The surface this nanobody covered on Xanthomonadaceae methylated-DNA--protein-cysteine methyltransferase, a DNA repair enzyme, was built from both ends of the target's chain: two helices near the N terminus, the loop between them, and a partly helical stretch near the C terminus.

The target sequence: MDSADEAKVWKVIRAIPAGTVLGYGEVGRLAGFPKRARWVAKLLASKTPAGLPWHRVLRSDGKIAFAEGSSGYERQLAALKKEGVEVRNGRVLKKRVVTEDEHLWGPPV

The starting nanobody (VHH), 115 residues long: QLQLVESGGGLVQAGGSMRLSCAASRNIFGLLMGWHRQAPGKQRELVAKIELFVTYYADSVKGRFTISRDNTKNTVYLQMNSLKVEDTAVYYCAARTMGRTEDYWGQGTQVTVSS

Here is the predicted structure of the unmutated complex.
Amino acid sequence: MDSADEAKVWKVIRAIPAGTVLGYGEVGRLAGFPKRARWVAKLLASKTPAGLPWHRVLRSDGKIAFAEGSSGYERQLAALKKEGVEVRNGRVLKKRVVTEDEHLWGPPV
Amino acid sequence: QLQLVESGGGLVQAGGSMRLSCAASRNIFGLLMGWHRQAPGKQRELVAKIELFVTYYADSVKGRFTISRDNTKNTVYLQMNSLKVEDTAVYYCAARTMGRTEDYWGQGTQVTVSS
């Protein structure tokens, strides 16, 4: 994985609107790197560009990856709450999706 | 909120090519963009979609159709090659916001493939 691959990850994360969250694996998939959730998480832990909305990225199950009580956890929680994202027991409550028809839009890729 | 306007449809002979365009009223980067089609008497079906760096095609069009986008023009394209009579349909441009909160649909453009 090189700097051009990392740039795709940054572009995906910058595209996440306020009030929306994605899992590490989904970020990787949308960057063109499926099954690379650990790599994305490691990348964010070591190489976060200035101004990146890293707080919008978390585990696929909706849990904040930082340990509860840590400064990272509190910073992410505060940033998410500021954007109107509801967090309960360390897990983000996702908004209801508009469409019910997976087959109308096909499978996730 | 978001308007989608399709263009480029029309009449084409089997074996021919056609490019559809979908102009969006605002920035489409980060949106799931797709082309769907509906033939007479059939249900609407996904033809192709593009989301950031990933694309998907229905099996019936793989290798013949290409979806692409130009973020500077807020436009999504469907290049259709080796057209068949069964590709005859109204083609709709569609968008879904990231986080899957809203869907938007264009009015559709007719594509008719004659033998």

All structures and binding outcomes here were predicted, and none was measured. Residues are numbered sequentially along each chain, without an antibody numbering scheme.

## Mutant 1: L32P

Under L32P, the predicted affinity fell below that of the starting design. L32, in CDR1, had rested against target W105, which the proline only grazed. Binder K49 and E51 picked up target V109, but that apparently did not make up for poorer cover of the indole or a more constrained loop.

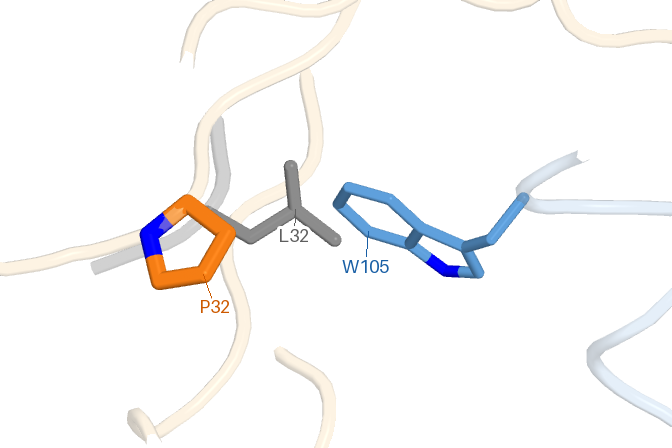
Binder L32P beside target W105, with the old side chain in gray, the new one in orange and the target in blue. Only one of the repeated predictions is pictured each time, with dashes for its possible hydrogen bonds; the text goes by what most predictions agree on, which may be fewer bonds.

## Mutant 2: Y56M and R96Y

The predicted consequence of Y56M with R96Y was a large loss in complex formation. Y56 in CDR2 had lain against target P107 and V109, and R96 in CDR3 against target W105. The mutant could not be placed reliably on the target, so its contacts were unknown and neither change could be singled out.

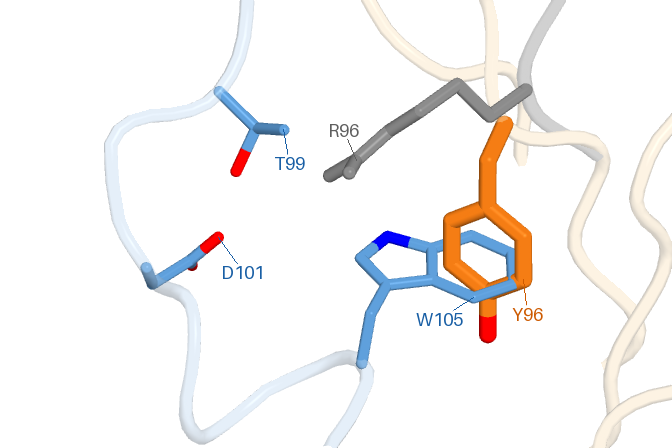
Binder R96Y, overlaid on the earlier design's pose, with target T99, D101 and W105.

## Mutant 3: V54R and G99F

For V54R with G99F, computed binding was greatly weakened relative to the running best. V54 in CDR2 had sat against target L30 and V109, while G99 in CDR3 just brushed target T20 and V97. No dependable binding mode emerged. A charge in a nonpolar contact and a ring in place of glycine were both plausible causes.

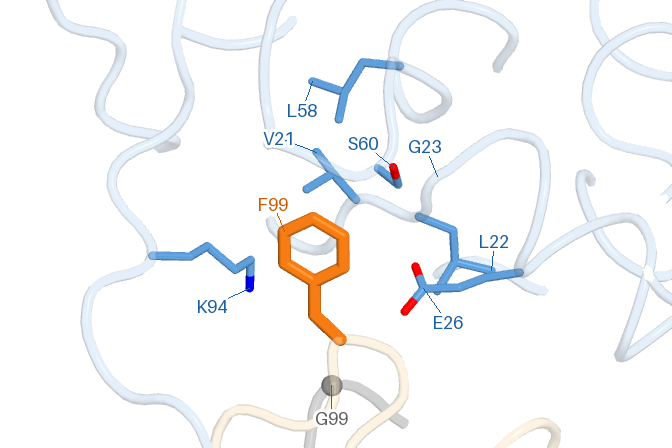
Binder G99F with target residues including V21, L22, G23 and E26.

## Mutant 4: V54W and R96M

In the predictions, V54W with R96M appeared to compromise binding. The tryptophan kept target V109 but lost L30, and the methionine met target E102 as well as W105. Binder D103 gained a hydrogen bond to target T99, though it also approached the like charge of target D101. Two hydrogen bonds to the target's backbone disappeared, from binder H36 to L104 and from binder F53 to L30, suggesting that both ends of the interface had loosened.

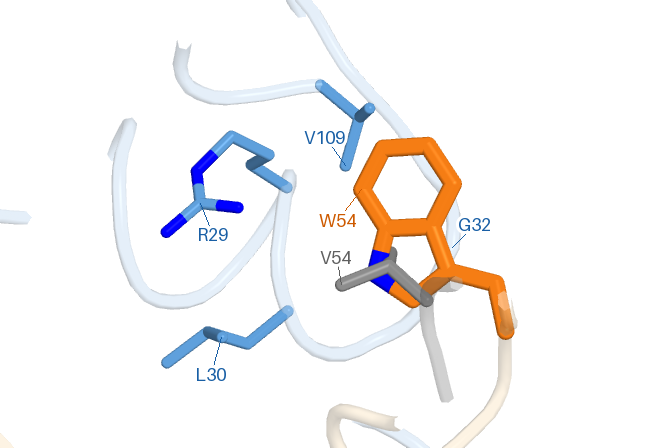
Binder V54W with target R29, L30, G32 and V109.

## Mutant 5: F29Y

Given F29Y, the mutant was expected to surpass the running best in binding the target. This CDR1 ring still lay on target A15, but now also made a hydrogen bond to the backbone of target K11. The added hydroxyl probably tethered the loop to that helix at no cost in ring packing. Binder L52 also reached A15, while binder R100 lost its backbone hydrogen bond with target V98. F29Y was carried forward.

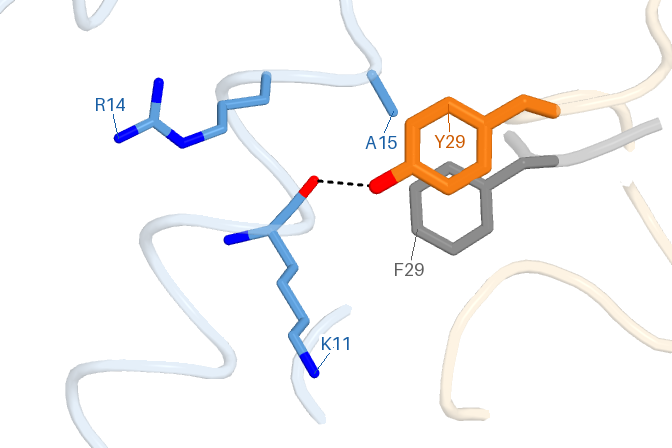
Binder F29Y with target K11, R14 and A15.

## Mutant 6: F53Y

F53Y was expected to weaken binding. F53 in CDR2 had nestled among target K8, K11, V12, L30 and A31, spanning both N-terminal helices, with a main-chain hydrogen bond to L30. Tyrosine kept everything except the K11 contact, a small difference that did not clearly explain the result.

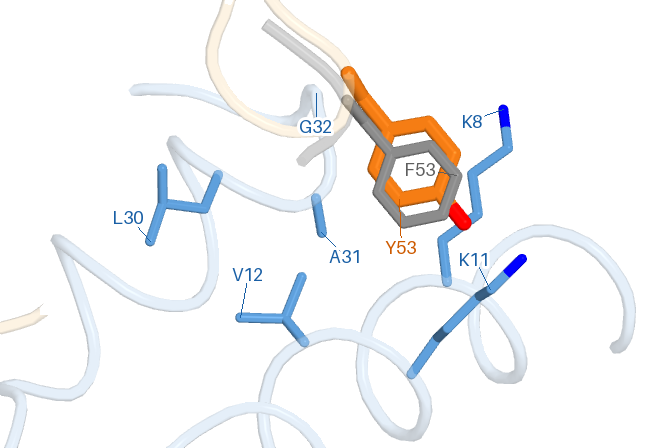
Binder F53Y with target K8, K11, V12, L30, A31 and G32.

## Mutant 7: Y56L

Under Y56L, the modelled affinity moved downward. Leucine touched the same target residues as tyrosine, P107 and V109, so no partner was lost. A flat aromatic ring may simply have fitted the proline better than a branched side chain did.

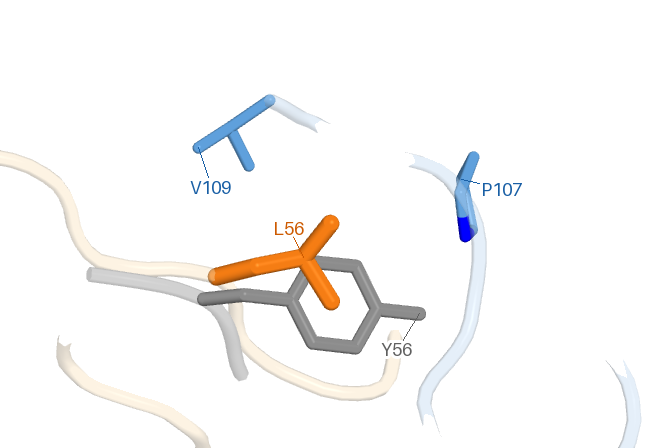
Binder Y56L with target P107 and V109.

## Mutant 8: G34A and R100Y

G34A and R100Y together brought a predicted loss in complex formation. Locally both looked reasonable: the CDR1 alanine made fuller contact with target W105 than glycine had, and the CDR3 tyrosine replaced a like-charge approach to target R29 with a hydrogen bond. However, binder K49, L52 and V54 lost their packing against target W105, A15 and L30, respectively. Those losses may have outweighed the gains, which included binder D103 reaching W105.

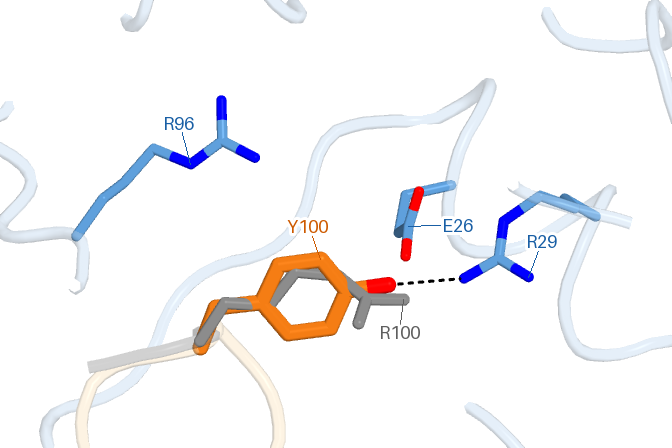
Binder R100Y with target E26, R29 and R96.

## Mutant 9: V54I

For V54I, the prediction was weaker binding than the running best. Isoleucine retained target L30 and V109 and added R29, but a salt bridge between binder R96 and target D101 was lost. Even one extra carbon may have disturbed the fit elsewhere.

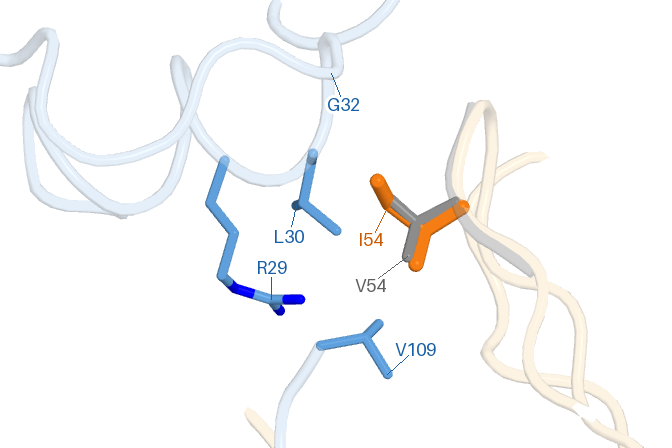
Binder V54I with target R29, L30, G32 and V109.

## Mutant 10: F53Y and T97L

As modelled, F53Y with T97L appeared to boost binding. This time Y53 kept all of the phenylalanine's contacts, including target K11. Position 97 in CDR3 had no persistent target contact as either threonine or leucine. Binder D103 gained packing on target W105 as binder R96 lost it, and binder M98 let go of target L22.

Since F53Y alone had fared worse on the same background, T97L seemed to make the difference, perhaps by shaping CDR3, although it was never tried without Y53. Both changes were carried forward.

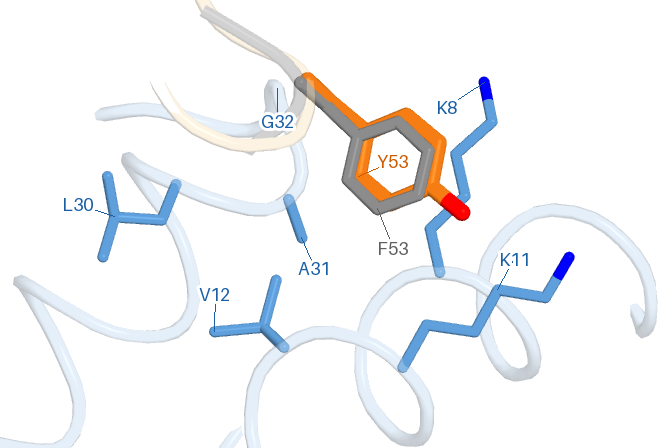
Binder F53Y in the double mutant, with target K8, K11, V12, L30, A31 and G32.

## Mutant 11: Y29T

Given Y29T, the mutant was expected to fall short of the running best in binding. Threonine lost the hydrogen bond to the backbone of target K11 and scarcely reached A15. A hydroxyl alone was apparently insufficient without the long ring that delivered it to the helix.

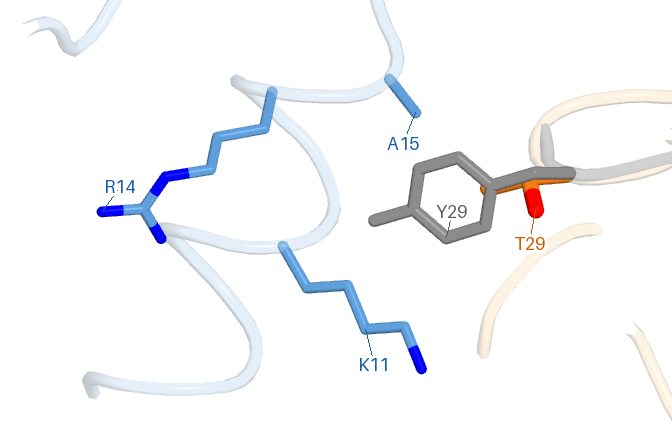
Binder Y29T with target K11, R14 and A15.

## Mutant 12: Y53E

Y53E was expected to weaken binding severely, and no trustworthy placement on the target was found. Glutamate might seem a natural partner for target K8 and K11, but the ring had also covered target V12, L30 and A31. The site probably acted as a hydrophobic pocket, lined partly by the lysines' aliphatic stems, where burying a carboxylate would be costly.

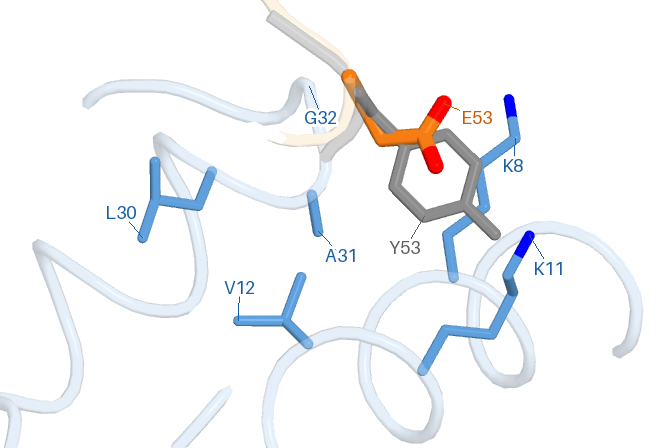
Binder Y53E with target K8, K11, V12, L30, A31 and G32.

## Mutant 13: L31Y and E51L

Under L31Y and E51L, the predicted affinity moved upward. E51 in CDR2 had touched target L30 while lying near another acid, target E100. Leucine kept the nonpolar contact and removed that likely repulsion. Position 31 in CDR1 made no lasting contact before or after.

The binder shifted, bringing its L97 and R100 onto target P17 and its M98 back onto target L22, while its H36 and K49 gave up hydrogen bonds to the target's C-terminal backbone. E51L offered the readier explanation, but neither change was tested alone. Both were carried forward.

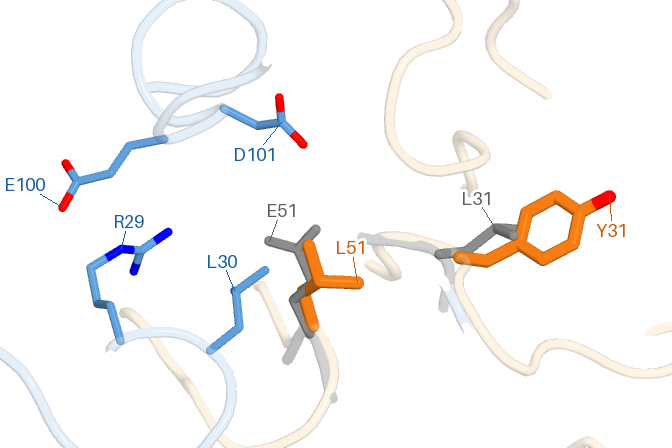
Binder E51L and L31Y with target R29, L30, E100 and D101.

## Mutant 14: G30M and G34D

The computed consequence of G30M with G34D was a large loss in complex formation. These CDR1 glycines had lightly touched target A15 and W105, respectively. Methionine pressed against target A15 and I16, whereas aspartate found no stable partner. The binder moved, losing its Y29 hydrogen bond to target K11, its H36 contact with target W105 and its L52 contact with target V12. Bulk against the helix, charge near the indole, or both could have displaced it.

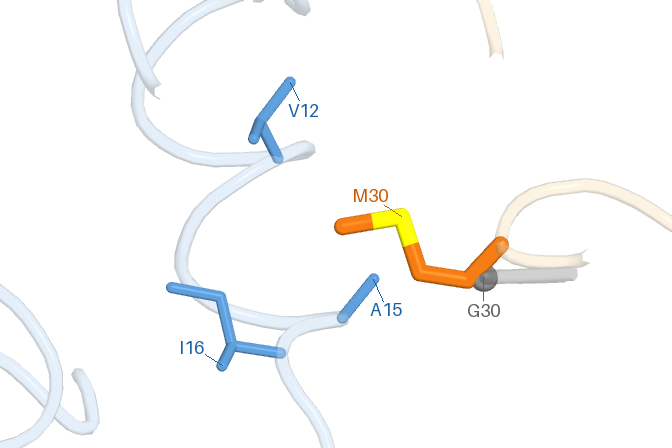
Binder G30M with target V12, A15 and I16.

## Mutant 15: L97M

For L97M, predicted binding was essentially unchanged relative to the running best. Methionine lay on target P17 just as leucine had, suggesting that either nonpolar side chain could serve there. The running best kept L97.

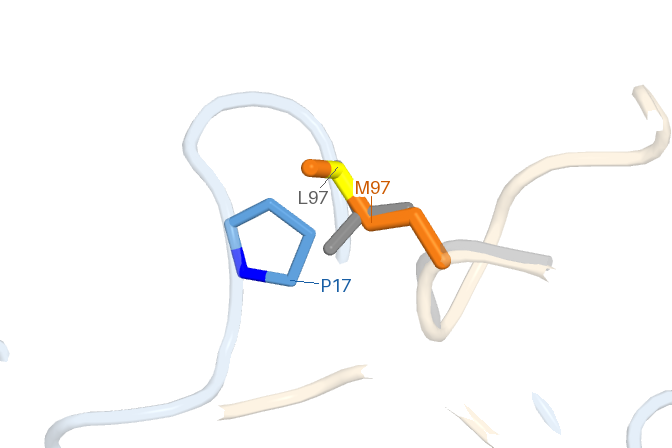
Binder L97M with target P17.

## Mutant 16: L52G

In the calculation, L52G appeared to compromise binding. L52 in CDR2 had bridged target V12 and A15 on one helix and L30 on the other, and glycine left only a glancing contact with L30. A new backbone hydrogen bond from binder M98 to target T20 apparently could not offset the lost hydrophobic packing.

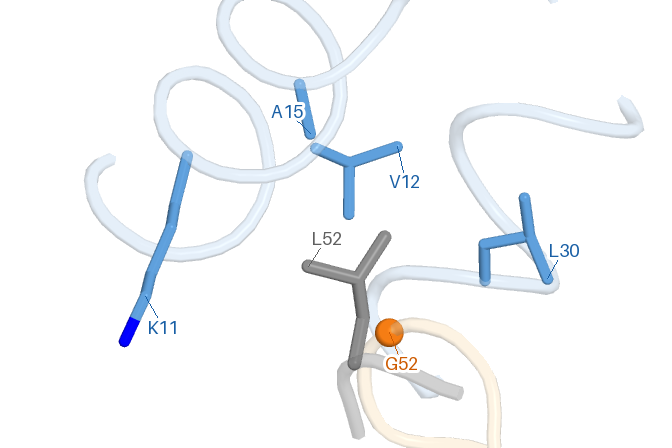
Binder L52G with target K11, V12, A15 and L30.

## Mutant 17: G30L and V54A

Given G30L and V54A, the mutant was expected to fall far short of the running best in binding. The leucine settled on target A15, and the alanine kept target L30 and added V109. The binder shifted, its K49 and Y56 engaging the target's tail around P107, while its Y29 lost both target K11 and A15 and its Y53 lost target V12. As in mutant 14, bulk at position 30 may have pushed Y29 off the helix, though in both cases a second change clouded the reading.

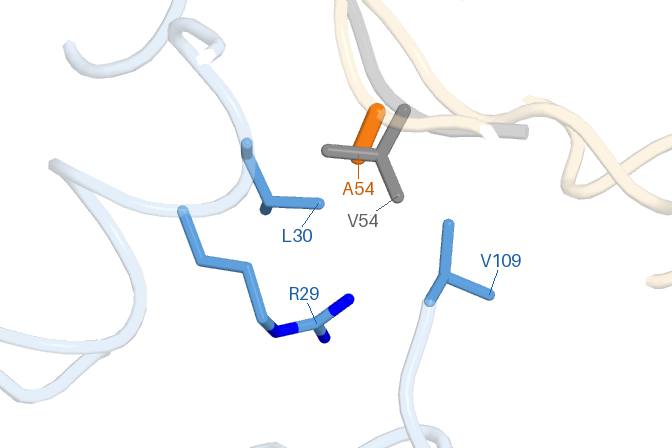
Binder V54A with target R29, L30 and V109.

## The best design

Mutant 13 was the best overall. It carried F29Y, L31Y, E51L, F53Y and T97L, had a confidently modelled interface, and was predicted to bind far better than the starting design.

Its sequence: QLQLVESGGGLVQAGGSMRLSCAASRNIYGYLMGWHRQAPGKQRELVAKILLYVTYYADSVKGRFTISRDNTKNTVYLQMNSLKVEDTAVYYCAARLMGRTEDYWGQGTQVTVSS

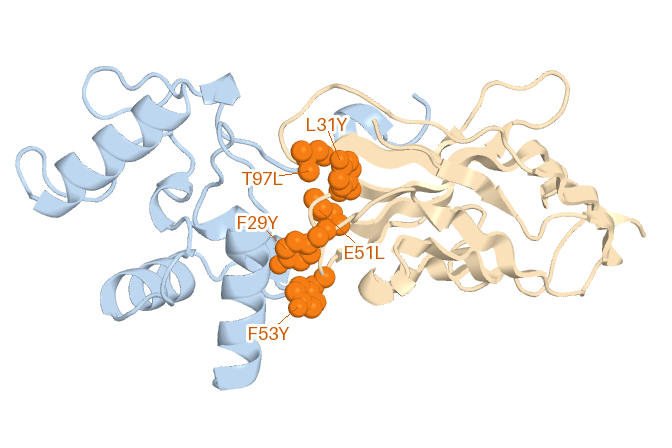
The whole final complex, with the target in pale blue, the binder in pale orange and the side chains that differ from the start as orange spheres.

## What this target wants from a binder

The predictions favored mostly nonpolar cover of three patches. On the target's N-terminal helices, they preferred an aromatic ring at binder position 53 and leucine at 52 over target V12 and L30, with tyrosine at 29 reaching the backbone of target K11. Binder L51 and V54 completed the cover of L30. On the intervening loop, binder M98 spread across target A15, I16, P17 and L22, leucine or methionine at 97 met P17, and binder R100 made hydrogen bonds to target A18 and T20. Near the C terminus, target W105 was enclosed by binder L32, K49, A94, R96 and the framework residues H36 and L46, with a hydrogen bond from binder D103.

The predictions disfavored charge at binder position 53, short side chains at 29 and 52, proline at 32, isoleucine at 54 and leucine at 56. They also argued, on the weaker evidence of paired changes, for keeping glycine at 30, 34 and 99 and avoiding an acid at 51. A new local contact was generally not favored when it came at the expense of the hold on the two N-terminal helices.